Side-chain edits to a nanobody against a Bacillota CRM domain-containing protein

An aspartate projects from a helix of the target, a CRM domain-containing protein from Bacillota, and meets both CDR1 and CDR2 of the starting nanobody (VHH). Beside this helix lie a strand and a loop that meet CDR3. All structures and binding effects described here are computed, and only experiments could confirm them.

Target sequence: MLNNQDKKYLRGLAQNLSPLVQIGKSGLSMNVYDTLDTALEAHELVKVNLLKTAPLETREAAIECAANTHAEVVHIVGRTFILYRRSKENKLGLKK

Starting nanobody: EVQLVESGGGVVQPGGSLRLSCAASGFTFSLFIMYWYRQAAGIERELIASIIPNGKTRYVDSVKGRFTISRDNSENTMYLQMNSLRAEDTGLYYCAALDVSGGTLNVDDDYNYWGQGTLVTVSS

The two are predicted to dock like this:
């Protein structure tokens, strides 16, 4: 579980990320969660964008995606959200 | 050239088993998310099982406990073990692959590669 200092650090790192995953008109599905699981294991910190065609609000998408991938929501801004999940390699090196 | 070739379909009695294979070539198989879809007559294609590069699997409820997806990265092959088959499992079974690139993935518009399908018939 991330503390507030870790969330602040991760938000700083995420400022320069481009969205790696985009969610569109089909909304949330098994495909979305599989794509996120793969991206989180590879990168640990993933920025997600909801296209205007997405049939749900950004906060709802962030909560559902985090639950289904066992990730934590780091930040929500506009139509984007940032997820974090520690990989086996602990690539970002967070401690607690 | 990317190729996905399904095999193992056939006719089976209810309660029977089949094992489908999907042989892949033309891409780095171990980096792709692999899927099984099926399509019954008159119905849209549905995703039934998925397996990501690290081996984690997901299933739709209608096949949980009966179907098992697996992959062998050294053979570039994905499998679907189907047990306790029912008449409603009849359909054309497709394998599909999603390119897990470092670029932006648009889940709606990101393209899966598709096989031609293998027919499974469960006849009473």
């Amino acid at each position: 579980m991330l503390n507030n200092q870790d969330k602040k650090y991760l938000r700083g790192l995420a400022q320069n990320l481009s969205p790696l995953v985009q969610i569109g008109k089909s909304g949330l599905s098994m495909n979305v969660y599989d794509t996120l699981d793969t991206a989180l294991e590879a990168h640990e910190l993933v920025k997600v964008n909801l296209l205007k065609t997405a049939p749900l609000e950004t906060r709802e998408a962030a909560i559902e995606c985090a639950a289904n991938t066992h990730a934590e929501v780091v930040h929500i801004v506009g139509r984007t959200f940032i997820l974090y999940r520690r990989s086996k390699e602990n690539k970002l090196g967070l401690k607690k | 050239e990317v190729q996905l070739v399904e095999s193992g379909g056939g006719v089976v009695q209810p309660g029977g088993s089949l094992r489908l294979s999907c042989a892949a070539s033309g891409f780095t198989f171990s980096l792709f998310i692999m899927y099984w879809y099926r399509q019954a007559a008159g119905i849209e294609r549905e995703l039934i099982a998925s397996i990501i590069p690290n081996g984690k699997t997901r299933y739709v409820d209608s096949v949980k406990g009966r179907f098992t997806i697996s992959r062998d990265n050294s053979e570039n092959t994905m499998y679907l073990q189907m047990n306790s088959l029912r008449a409603e499992d009849t359909g054309l079974y497709y394998c599909a692959a999603l390119d897990v690139s470092g670029g932006t993935l648009n889940v709606d518009d990101d393209y899966n590669y598709w096989g031609q399908g293998t027919l499974v018939t469960v006849s009473s």

Numbering is sequential along each chain and follows no antibody scheme. The aspartate is target Asp34, and the strand and its flanking loop residues run from Pro19 to Ser26. Every edit is in the nanobody, and each mutant is compared with the parent, the best design so far.

R58K changes CDR2 Arg58, which forms salt bridges with target Asp34 and Asp37, lies against Met30 and Tyr33, and hydrogen-bonds to the Asn68 backbone. The edit is predicted to impair binding severely, and the mutant has no reliable bound model. Lysine keeps the charge, so the reach and spread of arginine's guanidinium group probably matter here.

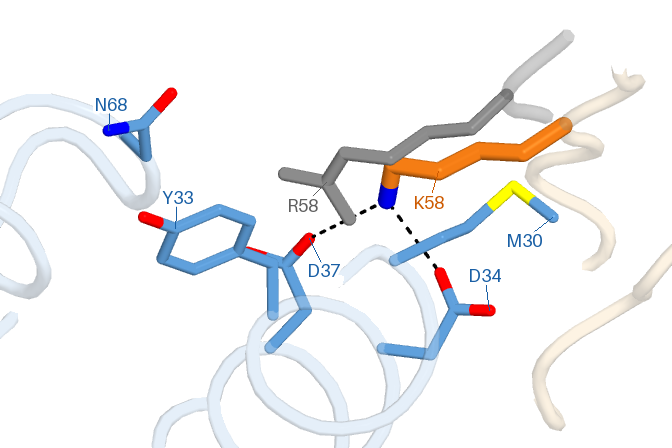
R58K near target Asp34, Asp37 and Asn68, with the old side chain in gray, the new one in orange and target residues in blue. These views use one predicted model apiece and draw its polar contacts as dashes; the discussion ignores those that don't recur across predictions.

I52L alters CDR2 Ile52, which rests on target Asp34 and Asp37. Predicted affinity falls, and the mutant cannot be placed with confidence. Moving the branch point outward from the β-carbon may spoil the fit against the helix, although size and hydrophobicity hardly change.

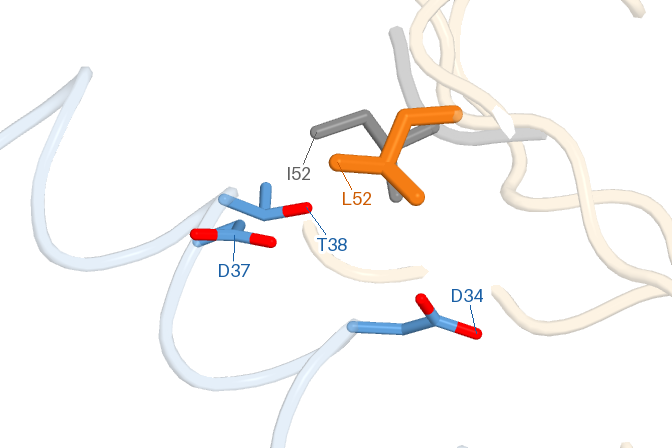
I52L beside target Asp34, Asp37 and Thr38.

L105I makes the reverse exchange in CDR3, where Leu105 pairs its backbone with those of target Leu20 and Gln22 and touches Thr35. The edit is predicted to improve binding, and this mutant becomes the parent. Ile105 has the same partners, so the contacts do not explain the gain. One possibility is that β-branching favors the extended backbone needed to pair with the target strand.

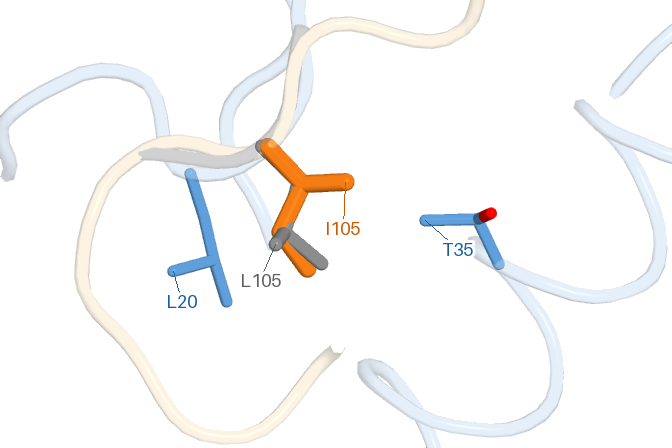
L105I with target Leu20 and Thr35.

D108E lengthens CDR3 Asp108, which sits against target Gly24 and Lys25 and hydrogen-bonds to Ser26. It is predicted to be tolerated, without a clear gain, and is not kept. Glu108 hydrogen-bonds along the backbone of Gly24, Lys25 and Ser26, while nanobody Tyr37 gains a bond to target Asn31. The loop appears to accept a carboxylate at either length.

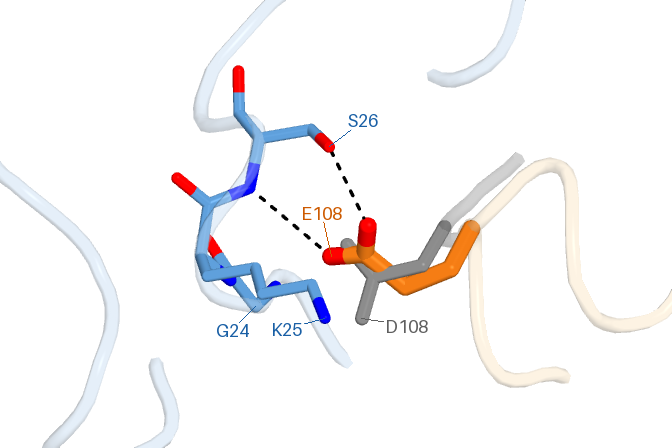
D108E at the target loop of Gly24, Lys25 and Ser26.

G103D adds a side chain to CDR3 Gly103, which only grazes target Leu20. The mutant is superior by the score, and the edit is carried forward. Asp103 itself merely brushes Pro19 and Leu20. Elsewhere, nanobody Ile105 settles onto target Leu20, nanobody Lys56 no longer lies near the like charge of target Arg85, and nanobody Thr104 loses its bond to the Pro19 backbone. The benefit may therefore be indirect, arising from a shift in how the loops sit.

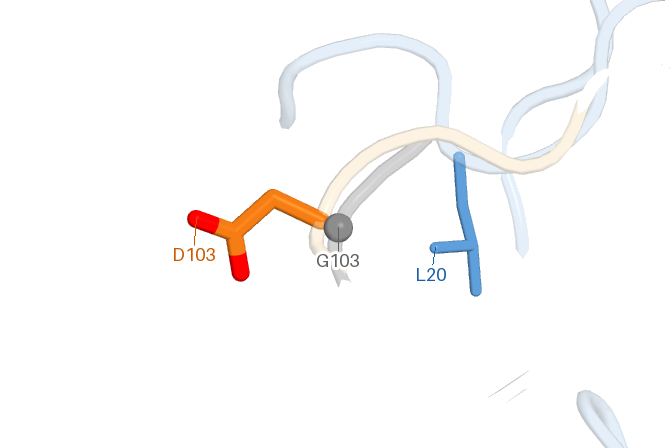
G103D next to target Leu20.

N106D+D108E changes CDR3 Asn106, which lies against target Gln22, and Asp108, which now contacts Lys25 and Ser26. Predicted affinity falls sharply. Asp106 hydrogen-bonds to Gln22 and Glu108 to the loop backbone, so the contacts offer no obvious cause. Since D108E alone is neutral in the previous parent, suspicion falls on N106D or the combination, perhaps because it adds negative charge to an already acidic CDR3.

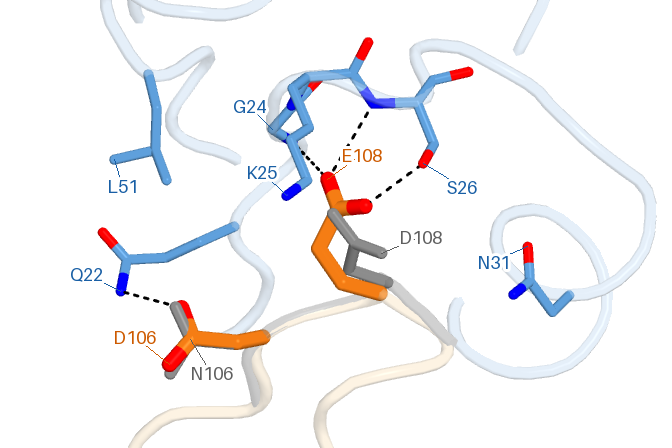
N106D+D108E among target Gln22, Gly24, Lys25 and Ser26.

V107N replaces CDR3 Val107, which pairs with the backbone of target Gln22 and nestles against Asn31, Val32 and Thr35. The modelled interface deteriorates greatly. Asn107 touches Ile23 and Val32 and bonds to the backbone of Gly24 and Gly27, but the Gln22 pairing disappears. Other losses include the salt bridge from nanobody Asp110 to target Lys25. The amide seems to find polar partners at the cost of pulling CDR3 out of position.

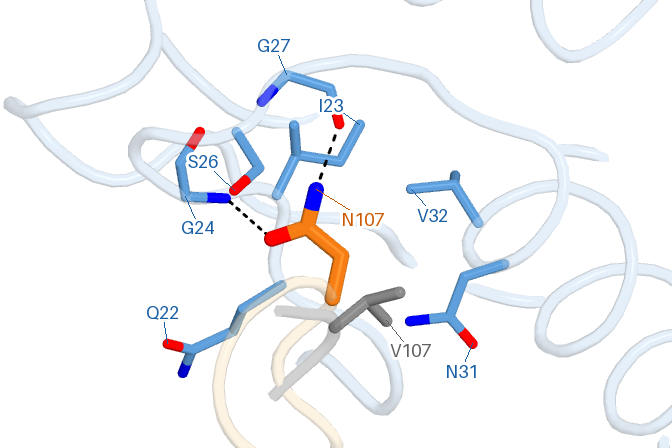
V107N with target Gln22, Ile23, Gly24, Gly27 and Val32.

P53L exchanges CDR2 Pro53, which leans on target Thr38. Predicted binding is essentially unchanged, and the parent stays. Leu53 touches the same threonine, suggesting that either nonpolar side chain can supply this contact.

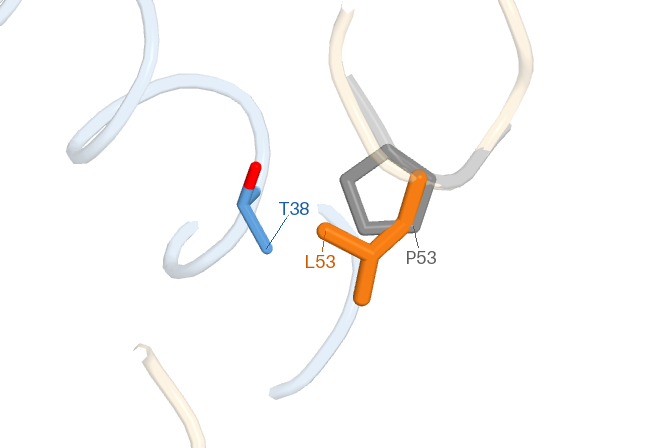
P53L beside target Thr38.

Y59M removes the ring of CDR2 Tyr59, which has only glancing contact with target Met30. The mutant is level with the parent by the score and is set aside. Met59 is just as marginal, so this position probably contributes little to the interface.

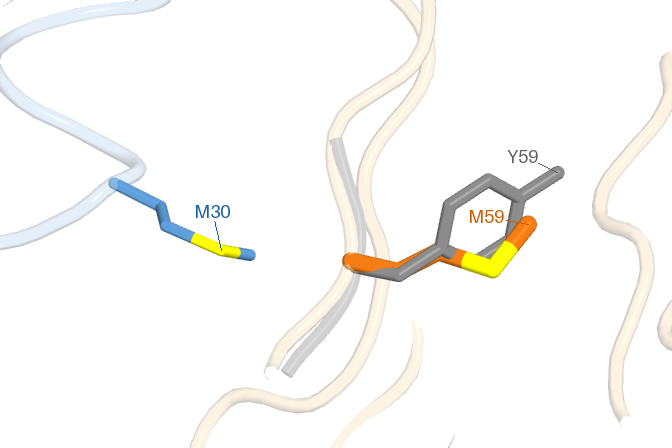
Y59M near target Met30.

I105Y puts an aromatic ring in place of Ile105, which pairs with the target backbone and rests on Leu20 and Thr35. The edit is predicted to be highly damaging. Tyr105 keeps those contacts, but nanobody Asn106, Val107 and Asp110 lose their hold on target Gln22, Asn31 and Lys25, respectively. Nanobody Lys56 also approaches target Arg85 again. The ring may fit only by displacing the rest of CDR3.

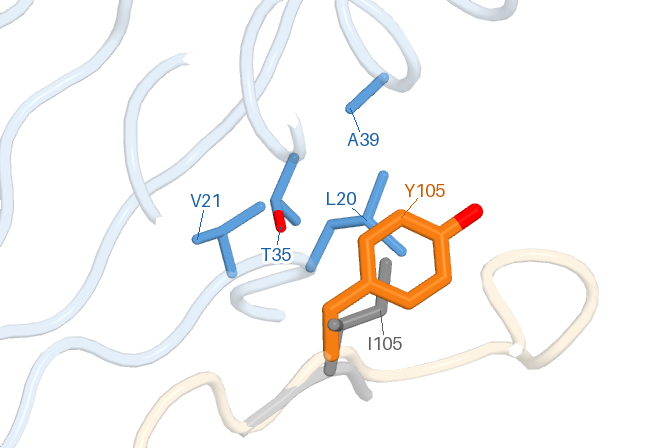
I105Y among target Leu20, Val21, Thr35 and Ala39.

V100Y+V107L enlarges CDR3 Val100, which skims target Thr35 and Thr38, and Val107, which sits on Asn31, Val32 and Thr35. The pair is predicted to impair binding strongly. Tyr100 reaches target Leu20, Thr38 and Ala39, and new hydrogen bonds form elsewhere, but Leu107 loses Asn31 and the backbone pairing with Gln22. The added bulk may pry CDR3 from the strand, though this mutant cannot apportion the effect between its edits.

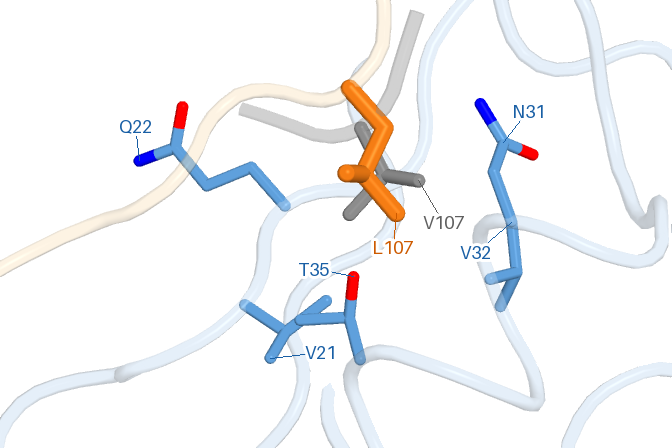
V107L from the double mutant, with target Gln22, Asn31, Val32 and Thr35.

I105D introduces a charge where Ile105 meets target Leu20 and Thr35. The mutant is far inferior by the score and yields no dependable pose. A carboxylate would probably have to shed water against a largely nonpolar patch, and aspartate is also a poor strand former.

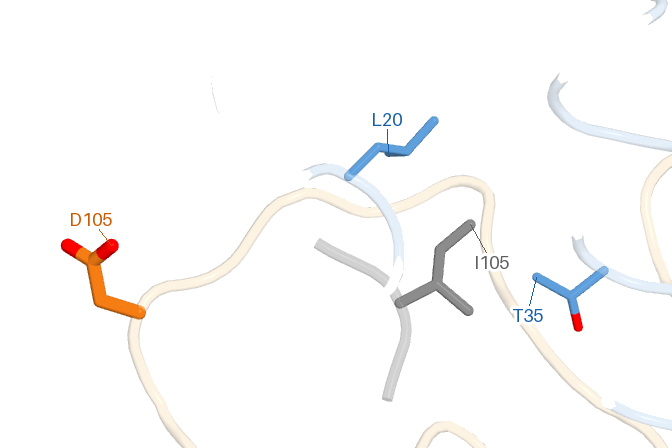
I105D laid onto the parent's pose, beside target Leu20 and Thr35.

I52T+N106Y changes Ile52, now touching target Asp34, and Asn106, touching Gln22. The pair is predicted to be tolerated, with no net gain, and neither edit is kept. Thr52 holds the Asp34 contact, and Tyr106 extends from Gln22 to target Leu51. Threonine may suffice because it is β-branched like isoleucine, or a loss at one position may cancel a gain at the other.

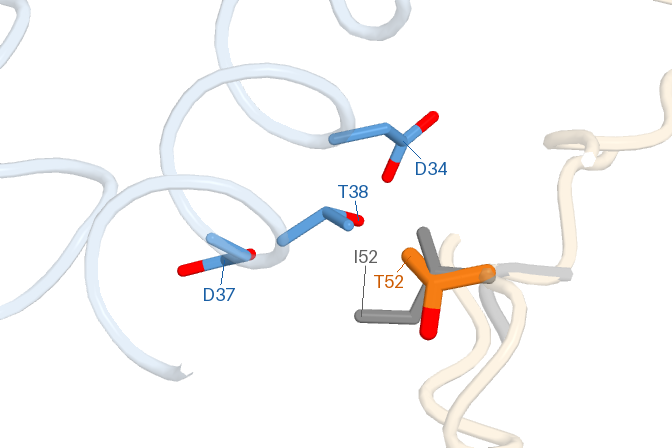
I52T from the double mutant, with target Asp34, Asp37 and Thr38.

R58Y substitutes a neutral ring for Arg58, which bridges target Asp34 and Asp37 and contacts Met30 and the Asn68 backbone. Predicted affinity falls steeply, and no trustworthy complex emerges. Taken with the lysine mutant, this suggests that the acidic helix face calls for both the charge and the geometry of arginine.

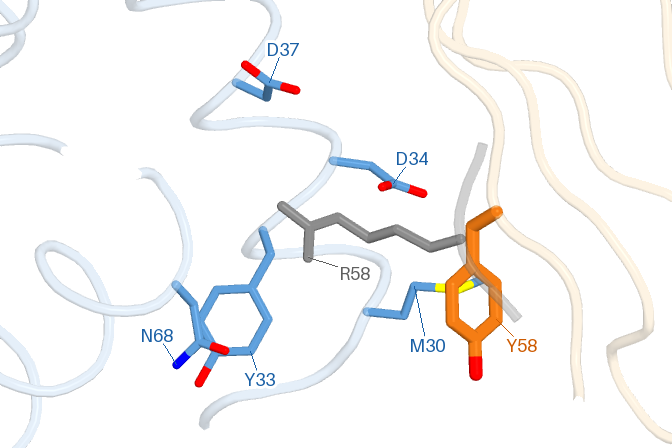
R58Y among target Met30, Tyr33, Asp34, Asp37 and Asn68.

V107L, now alone, extends the valine seated on target Asn31, Val32 and Thr35. The modelled interface deteriorates markedly. Leu107 retains the backbone pairing with Gln22 but loses Asn31, and nanobody Lys56, Asn106 and Asp110 give up contacts with target Asp37, Gln22 and Lys25, respectively. The space between strand and helix seems sized for valine. This edit could by itself account for the V100Y+V107L result, leaving the effect of V100Y unknown.

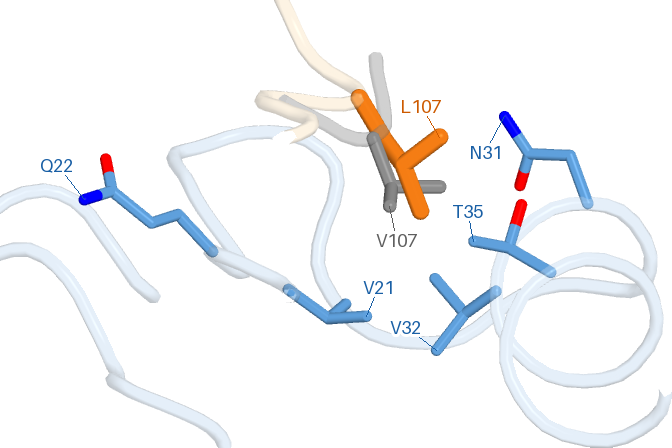
V107L with target Val21, Gln22, Asn31, Val32 and Thr35.

I105M offers a flexible, unbranched chain where Ile105 lies on target Leu20 and Thr35. It is predicted to impair binding. Met105 keeps these contacts and adds target Val21, while nanobody Lys56 again comes near target Arg85. Leucine, tyrosine, aspartate and methionine all trail isoleucine, consistent with a preference for a compact, nonpolar, β-branched residue.

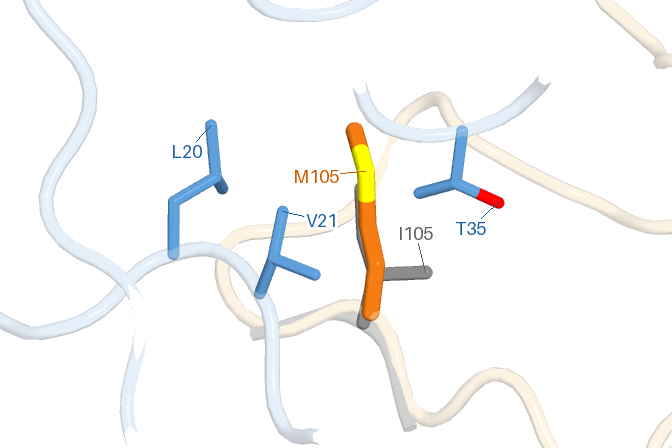
I105M beside target Leu20, Val21 and Thr35.

N106Y+D108E replaces Asn106, against target Gln22, and Asp108, against Lys25 and Ser26. Predicted affinity rises, and the mutant becomes the parent. Tyr106 spans Gln22 and Leu51, while Glu108 touches Gly24 and hydrogen-bonds to the Ser26 side chain and the backbone of Lys25 and Ser26. The salt bridge from nanobody Asp110 to Lys25 is lost. The ring's wider packing is a plausible source of the gain, given the earlier neutral D108E, but neither edit is tested alone in this background.

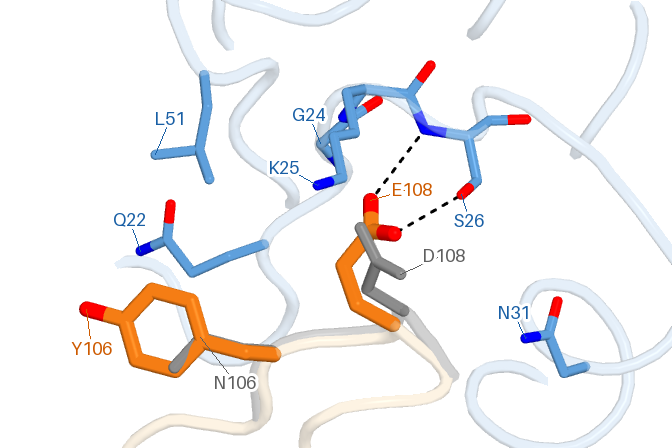
N106Y+D108E with target Gln22, Gly24, Lys25, Ser26 and Leu51.

Y106I swaps Tyr106, which covers target Gln22 and Leu51, for an aliphatic residue. The mutant is inferior by the score. Ile106 keeps Gln22 but no longer reaches Leu51, which suggests that the length and flat face of tyrosine matter beyond simple hydrophobicity.

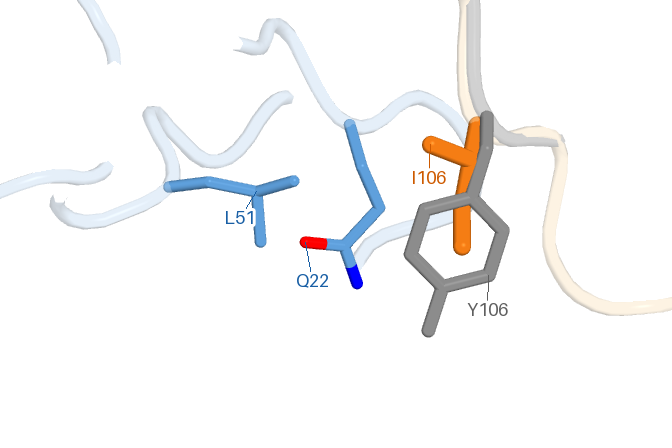
Y106I near target Gln22 and Leu51.

The best design overall carries G103D+L105I+N106Y+D108E, all in CDR3. Its predicted binding is far better than that of the starting nanobody, and its interface is modelled with confidence.

Final nanobody: EVQLVESGGGVVQPGGSLRLSCAASGFTFSLFIMYWYRQAAGIERELIASIIPNGKTRYVDSVKGRFTISRDNSENTMYLQMNSLRAEDTGLYYCAALDVSGDTIYVEDDYNYWGQGTLVTVSS

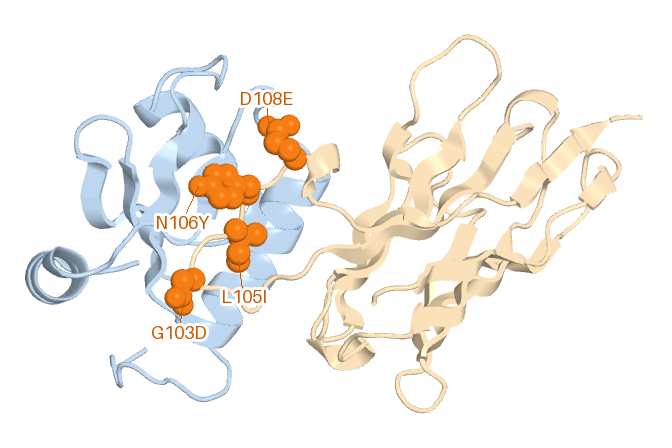
The final complex, with the target in pale blue, the nanobody in pale orange and the side chains changed by G103D+L105I+N106Y+D108E as orange spheres.

The predictions favor a binder that holds both the target's acidic helix and the neighboring strand. At the helix, they favor arginine at nanobody position 58 to engage target Asp34 and Asp37, with a β-branched residue such as isoleucine at 52. At the strand, they favor backbone pairing with target Leu20 and Gln22, supported by isoleucine at nanobody position 105 and valine at 107. Tyrosine at 106, reaching target Leu51, does well together with glutamate at 108 against the loop around target Ser26. Aspartate at 103 is predicted to be advantageous despite little direct contact, while positions 53 and 59 tolerate the replacements tried.

The predictions disfavor lysine or tyrosine at 58, leucine at 52, and longer or polar side chains at 105 and 107. At 106, they disfavor isoleucine relative to tyrosine, and aspartate in combination with Glu108. Extra contacts at an edited residue are a poor guide by themselves, since a side chain can gain partners while the modelled interface as a whole deteriorates.